The target is a phosducin domain-containing protein from land plants (Embryophyta), possibly a single domain of it.

Target sequence: MREATRVVRFGSVVPISGSDFVREVSQAPADVWVVVLLYKDGIQECGILLGCLEELARRYPATKFVKIISTDCIPNYPDRNLPTVLVYNNSAVKATYLGLHQFGLRKCTPEAVALALCQSDPVLT

Starting nanobody, numbered sequentially along the chain: EVQLVESGGGLVQAGESLRLSCAASGSVFAISSVGWYRQPPGKQREGVAAIDPDDSINYAESVKGRFAISKANAKNTVYLQMNSLRPEDTAVYYCKVRFAFRHYWGQGTQVTVSS

In silico complex, binder last:
Amino acid sequence: MREATRVVRFGSVVPISGSDFVREVSQAPADVWVVVLLYKDGIQECGILLGCLEELARRYPATKFVKIISTDCIPNYPDRNLPTVLVYNNSAVKATYLGLHQFGLRKCTPEAVALALCQSDPVLT
Amino acid sequence: EVQLVESGGGLVQAGESLRLSCAASGSVFAISSVGWYRQPPGKQREGVAAIDPDDSINYAESVKGRFAISKANAKNTVYLQMNSLRPEDTAVYYCKVRFAFRHYWGQGTQVTVSS
Repeated sequence: MREATRVVRFGSVVPISGSDFVREVSQAPADVWVVVLLYKDGIQECGILLGCLEELARRYPATKFVKIISTDCIPNYPDRNLPTVLVYNNSAVKATYLGLHQFGLRKCTPEAVALALCQSDPVLT
Repeated sequence: EVQLVESGGGLVQAGESLRLSCAASGSVFAISSVGWYRQPPGKQREGVAAIDPDDSINYAESVKGRFAISKANAKNTVYLQMNSLRPEDTAVYYCKVRFAFRHYWGQGTQVTVSS
């Protein structure tokens, strides 16, 4: 049964560094979905998406949300791909989303982001 | 886990061409550094060609002008076009992806160039 009451207590988008990525993302427990935002400060579309992800993190605390400066994750990652979202589960990349338009043509809302993330997988539970 | 499967190797005569393919599980090539490496018989594995996420390309000096790396992100596939093959190009060729602090290698495909 439950070995102990499993309390999943994420709840915000946690900033991580490159040195944290394997521990925080790749090695997350197999039943945890991890949403990774690659971003840079000063890019307006990254801020818009981050706002949506912060809301989703509060609403869905069983899902792990992290953010990482794009070039700390992927050397020479081009700004034209930002914001980028990676969805991980069980040490595997399950989805990639390049650009804010993947989440809504002119209005990125928490609801639009949730719909996109959950289209194929139970990312938000 | 990213899985890579190379194909397109074989036995050819010097001067002929081959095209290697590397297919990945999942949509990773747009966000990855992708390269081809080779291991000649009895030698260390050496870099051949690489393409970075910003589309910059680098070749080993020994293959410049003869080999061309390309990728088709929609097909999740990377290619190595090998022209004007020489016996010294004989090796096991490996696809490599560097993605989010992990290096993933394929199993390799044998290329043998006879004179």

All structures and outcomes here come from computational prediction, not from measurement.

## Round 1: Ser33Thr

Ser33, in the nanobody's CDR1, has no consistent contact with the target. With Ser33Thr, the modelled interaction is essentially unchanged. Threonine makes no lasting contact either, so its extra methyl group probably has nothing to act on. The starting design remains the parent.

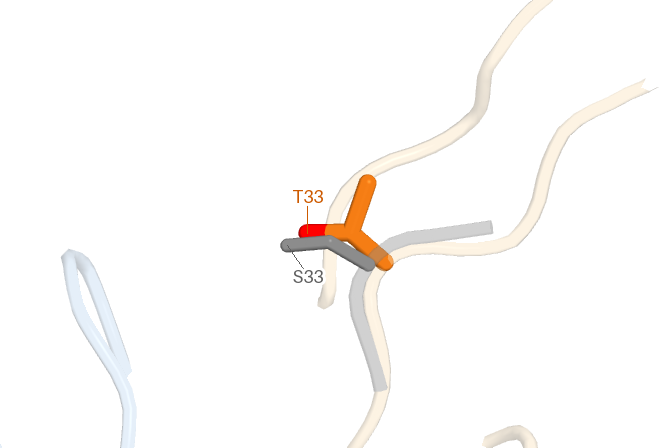
Ser33Thr, with no target residue near enough to draw; close-ups show old side chains in gray, new ones in orange and target residues in blue. Dashes in these pictures mark polar contacts in a single prediction; the discussion ignores those that don't recur across predictions.

## Round 2: Pro53Gly and Phe99Leu

Pro53 in CDR2 grazes the target's Ile74, Pro75, Tyr77, Pro78 and Arg80, while Phe99 in CDR3 rests on target Val93. Together, Pro53Gly and Phe99Leu are predicted to diminish binding, and are dropped. The variant cannot be placed reliably on the target. Glycine may loosen a loop that proline holds in shape, but the two effects are not separated.

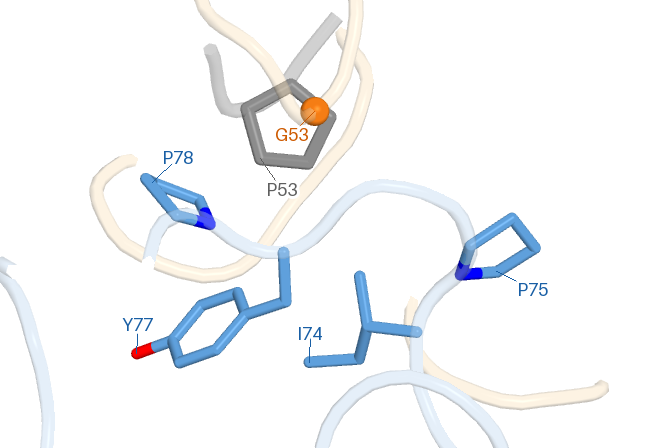
Pro53Gly beside target Ile74, Pro75, Tyr77 and Pro78.

## Round 3: Arg98Tyr and Phe101Ile

In CDR3, Arg98 brushes target Pro75, and Phe101 lies against the helical target residues Gly18, Phe21 and Cys73. The modelled interaction gets weaker with Arg98Tyr and Phe101Ile, so the parent stays. Tyr98 settles against Pro75 and Ile101 keeps the same partners, but binder Ser27 loses its backbone hydrogen bond to target Thr96. Isoleucine may fill the site less well than a flat ring.

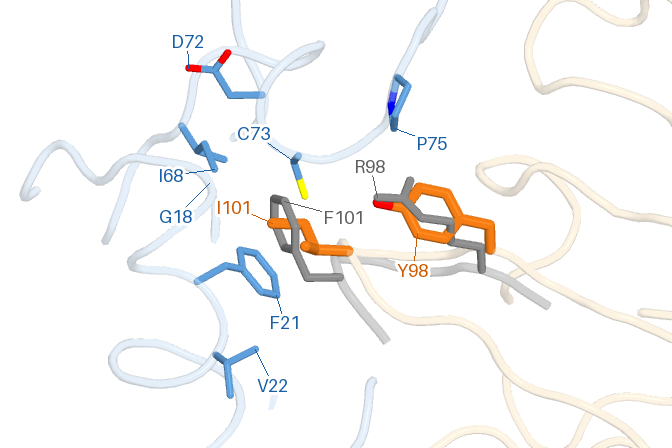
Arg98Tyr and Phe101Ile with target Gly18, Phe21, Cys73 and Pro75.

## Round 4: Phe101Leu

Phe101Leu alone replaces the ring that meets target Gly18, Phe21 and Cys73. It is predicted to diminish binding and is discarded. No dependable binding mode emerges. Leucine is still hydrophobic, so shape probably matters: Gly18, having no side chain, leaves room for a broad ring beside Phe21.

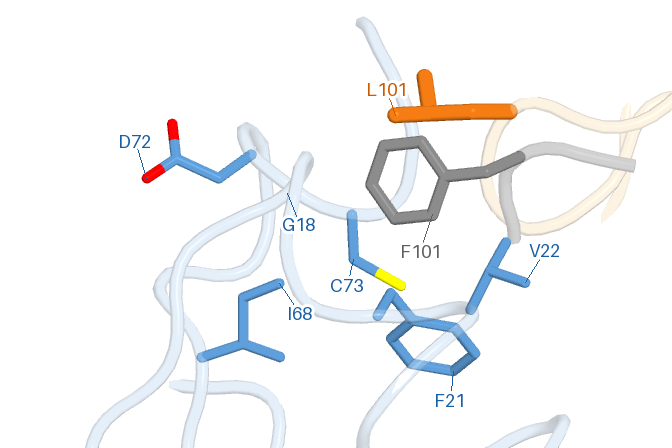
Phe101Leu with target Gly18, Phe21 and Cys73.

## Round 5: Ala30Gly

Ala30 in CDR1 lightly contacts target Asn81 and Leu98. Ala30Gly leaves predicted binding about level, and the parent is retained. Glycine keeps both faint contacts, suggesting that the methyl group contributes little.

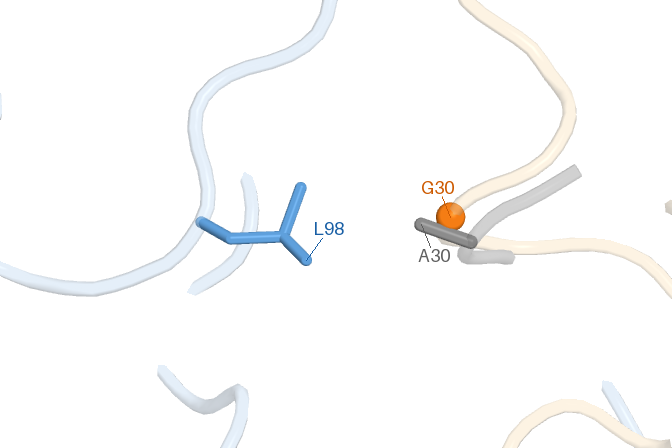
Ala30Gly near target Leu98.

## Round 6: Ser27Arg and Ala30Ser

Ser27 in CDR1 makes the backbone hydrogen bond to target Thr96, and Ala30 skims Asn81 and Leu98. Ser27Arg with Ala30Ser makes no real difference to the modelled interaction and is not kept. Arg27 only grazes Thr96, while Ser30 gains a backbone hydrogen bond to Asn81. One bond may simply offset the other.

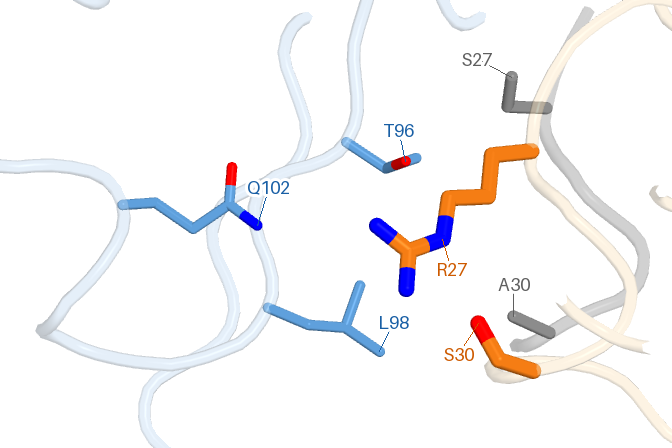
Ser27Arg and Ala30Ser near target Thr96, Leu98 and Gln102.

## Round 7: Pro53Lys and Phe101Leu

Pro53Lys alters the proline beside the target's Ile74–Pro78 loop, and Phe101Leu removes the ring from Gly18, Phe21 and Cys73. The modelled interaction gets much weaker, and the pair is rejected. The nanobody's placement is uncertain. Phe101Leu alone cost less, so lysine probably adds to the loss, perhaps through lost rigidity or a positive charge near target Arg80.

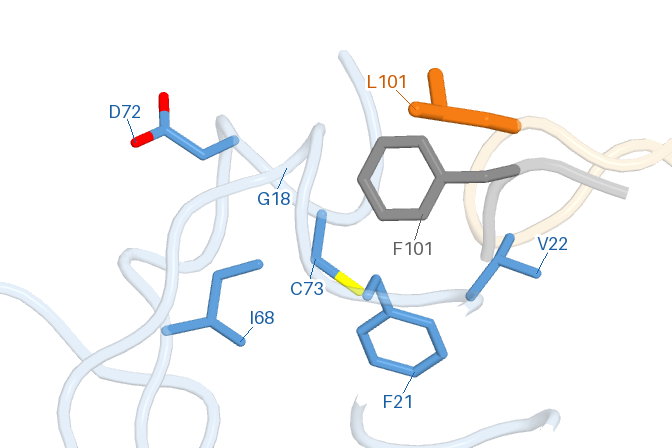
Phe101Leu laid onto the parent's pose, with target Gly18, Phe21 and Cys73.

## Round 8: Pro53Glu and Ala100Val

Pro53 skirts the same target loop and Arg80, while Ala100 in CDR3 sits against target Phe21. Pro53Glu with Ala100Val is predicted to diminish binding sharply, leaving the parent in place. There is no trustworthy pose to read. Valine may crowd a space suited to alanine, or the loop may need its proline regardless of the replacement's charge.

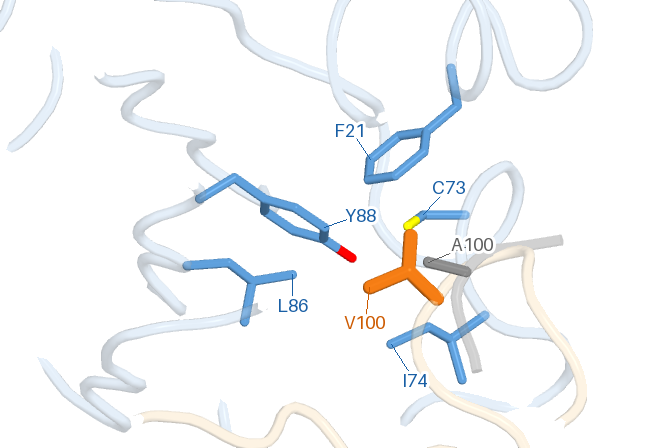
Ala100Val laid onto the parent's pose, with target Phe21, Cys73, Ile74, Leu86 and Tyr88.

## Round 9: Asp54Glu and Phe101Arg

Asp54 in CDR2 lightly touches target Asn76, Pro78 and Arg80, and Phe101 covers Gly18, Phe21 and Cys73. With Asp54Glu and Phe101Arg, the modelled interaction gets far weaker, and neither is kept. The complex is not confidently predicted. Putting a charge into phenylalanine's nonpolar site is the likelier cause, though the longer glutamate could contribute.

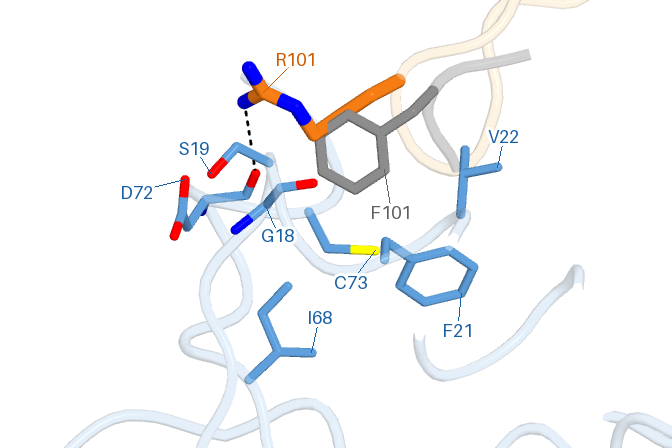
Phe101Arg with target Gly18, Phe21, Val22 and Cys73.

## Round 10: Ile31Phe

Ile31 in CDR1 nestles against target Tyr77 and Leu98. Ile31Phe is predicted to diminish binding, so isoleucine stays. The variant finds no well-defined position, possibly because a rigid ring is too bulky for the space between the target's loop and strands.

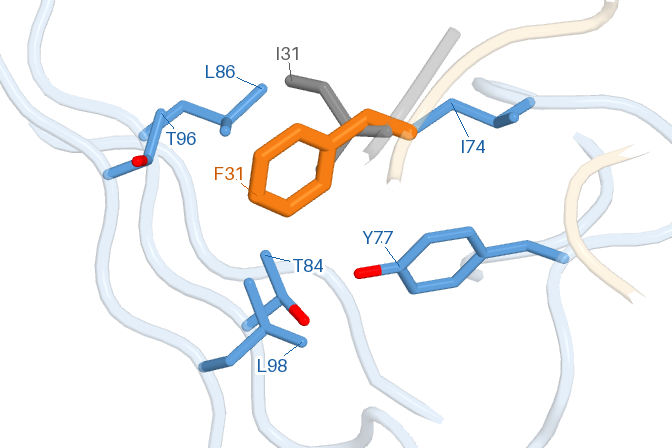
Ile31Phe with target Tyr77, Leu86, Thr96 and Leu98.

## Round 11: Phe99Ile

Phe99 leans on Val93, in a target strand. The modelled interaction gets stronger with Phe99Ile, and this variant becomes the parent. Ile99 only brushes Tyr88 and Val93, so tighter local contact does not explain the gain. A smaller side chain may let the surrounding loops seat better.

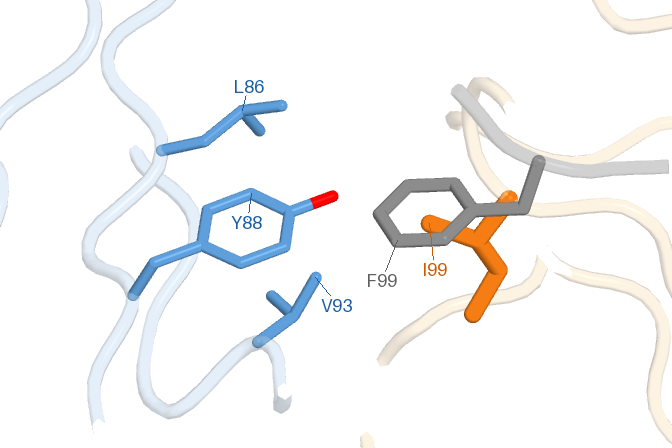
Phe99Ile with target Leu86, Tyr88 and Val93.

## Round 12: Ile31Val and Ile99Leu

In the new parent, Ile31 contacts target Tyr77 and Leu86, and Ile99 grazes Tyr88 and Val93. Ile31Val and Ile99Leu are together predicted to boost binding, and both carry forward. Val31 lies against Tyr77 and Leu98, and Leu99 sits more firmly on Val93. These aliphatic shapes may fit the hydrophobic surface better, though neither can be credited alone. Leucine's tolerance here also points toward Pro53Gly as the trouble in round 2.

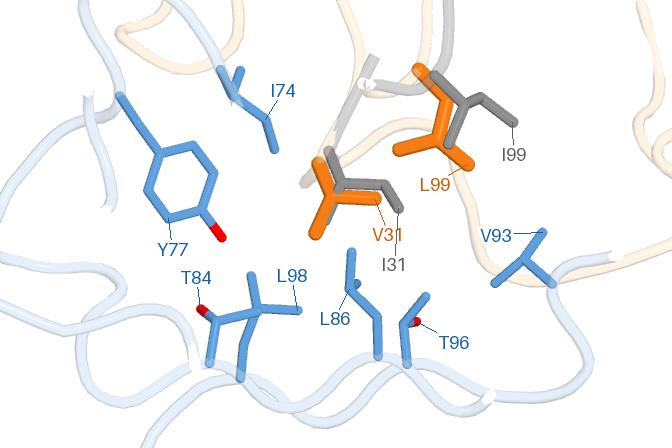
Ile31Val and Ile99Leu with target Tyr77, Leu86, Val93 and Leu98.

## Round 13: Val28Ile and Arg102Gln

Val28 in CDR1 has no lasting target contact, and Arg102 in CDR3 just reaches target Ser91. With Val28Ile and Arg102Gln, the modelled interaction gets stronger, giving a new parent. Ile28 now brushes Val93, while Gln102 lightly meets target Ser26, Tyr88 and Ser91. A longer hydrophobe and a neutral amide may suit the rim, but such faint contacts explain little.

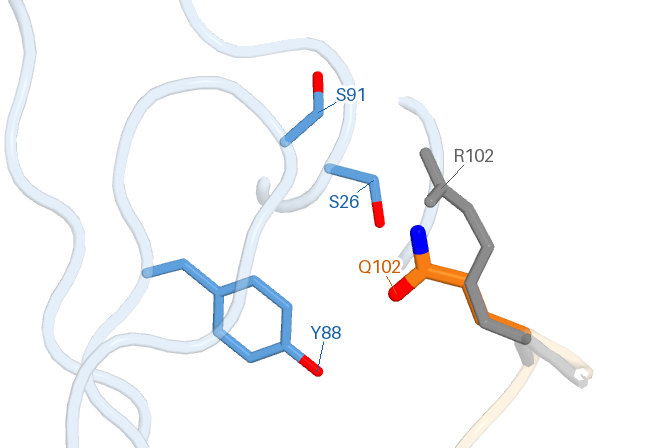
Arg102Gln with target Ser26, Tyr88 and Ser91.

## Round 14: Val31Thr and Leu99Phe

Val31 now fits against target Tyr77, Leu86 and Leu98, while Leu99 skims Tyr88 and Val93. Val31Thr with Leu99Phe is predicted to diminish binding greatly and is set aside. Thr31 keeps Tyr77 and Leu98 but loses Leu86, and Phe99 spreads over Leu86, Val93 and Thr96. New hydrogen bonds, from binder Ala30 (a backbone bond) to Asn81 and from binder Gln102 to Tyr88, do not compensate. A hydroxyl in a hydrophobic site, the returning ring, or both may be responsible.

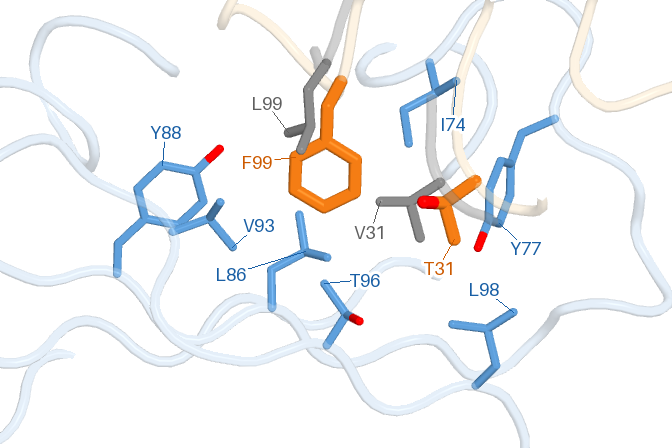
Val31Thr and Leu99Phe with target Tyr77, Leu86, Val93, Thr96 and Leu98.

## Round 15: Ala100Gly and Phe101Val

Ala100 and Phe101 both contact target Phe21, with Phe101 also covering Gly18 and Cys73. The modelled interaction gets much weaker under Ala100Gly and Phe101Val, so the parent stands. Gly100 only grazes Cys73 and Ile74, and Val101 just reaches Val22. Shrinking both side chains probably leaves the patch around Phe21 unfilled.

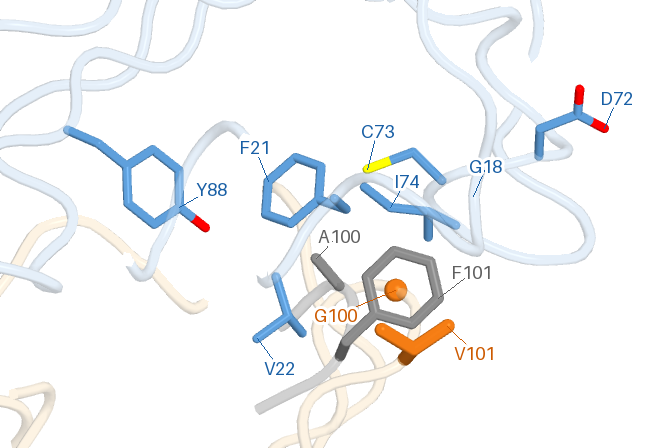
Ala100Gly and Phe101Val with target Gly18, Phe21, Val22, Cys73 and Ile74.

## Round 16: Arg98Tyr

Arg98 rests against target Pro75 in this parent. Arg98Tyr alone leaves the modelled interaction about the same and is not adopted. Tyrosine touches Pro75 more lightly, so the position appears tolerant. Although the parent differs, this suggests that Phe101Ile drove the loss in round 3.

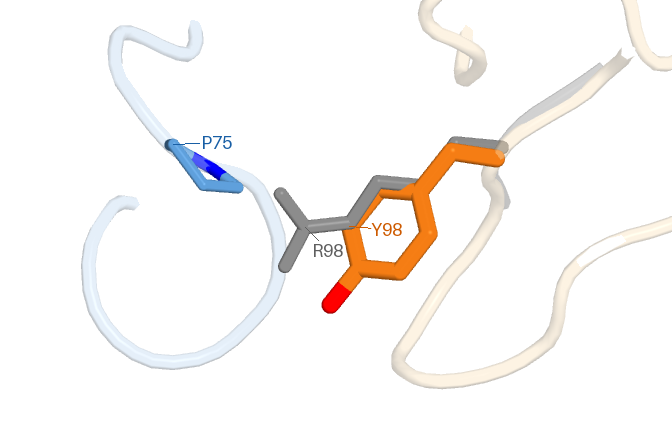
Arg98Tyr beside target Pro75.

## Round 17: Val31Leu and Leu99Phe

Val31 contacts target Tyr77, Leu86 and Leu98, and Leu99 lightly meets Tyr88 and Val93. Combining Val31Leu with Leu99Phe is predicted to diminish binding severely, and the parent is kept. Leu31 lies against Tyr77, Thr96 and Leu98, and Phe99 against Ile74, Leu86 and Val93. Binder Ile28 presses closer to Val93, and binder Gln102 contacts and hydrogen-bonds to Tyr88. However, the Ser27 bond to Thr96 and Pro53's packing against Tyr77 are lost, so the added bulk may shift the nanobody.

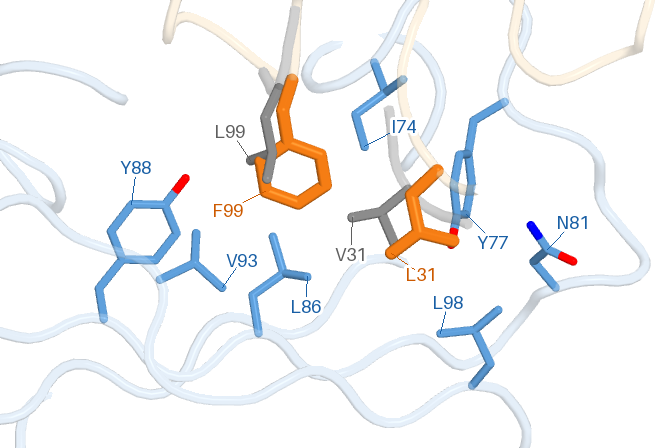
Val31Leu and Leu99Phe with target Ile74, Tyr77, Leu86, Val93 and Leu98.

## The resulting design

The best design comes from round 13 and differs from the start by Val28Ile, Ile31Val, Phe99Leu and Arg102Gln. Its modelled interaction is far stronger than the starting one, with a confidently predicted interface.

Final sequence: EVQLVESGGGLVQAGESLRLSCAASGSIFAVSSVGWYRQPPGKQREGVAAIDPDDSINYAESVKGRFAISKANAKNTVYLQMNSLRPEDTAVYYCKVRLAFQHYWGQGTQVTVSS

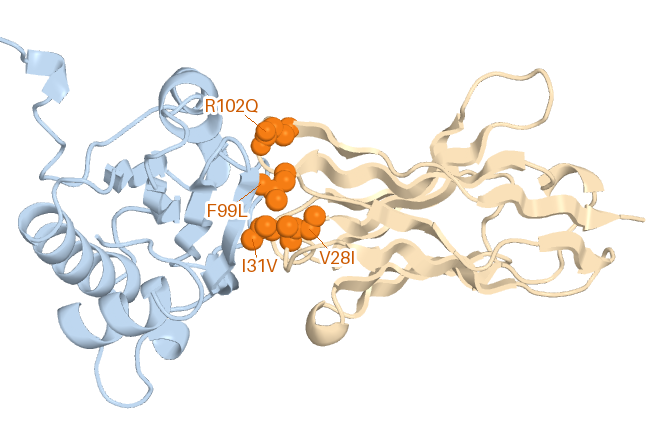
The final complex, with the target pale blue, the nanobody pale orange and the mutated side chains as orange spheres.

## What this target wants

The predictions favor phenylalanine at binder position 101, against target Gly18, Phe21 and Cys73, with alanine beside it at 100. Every variant replacing Phe101 fares worse. They also favor a compact hydrophobe such as Val31 against Tyr77, Leu86 and Leu98, and leucine or isoleucine at 99 near Val93.

In CDR2, Pro53 and Asp54 lie against target Tyr77 and Pro78, and Asp55 forms a salt bridge with Arg80. Keeping them is the cautious choice, though the first two are changed only in pairs and Asp55 is untested. Ser27 supplies a backbone hydrogen bond to Thr96, Ile28 and Gln102 help as a pair, and positions 30, 33 and 98 tolerate the changes tried.

The predictions argue against rings at 31 and 99, and against smaller or charged residues at 101. Shape appears to matter more than added contacts, since variants that gain hydrogen bonds can still be predicted to bind much more weakly.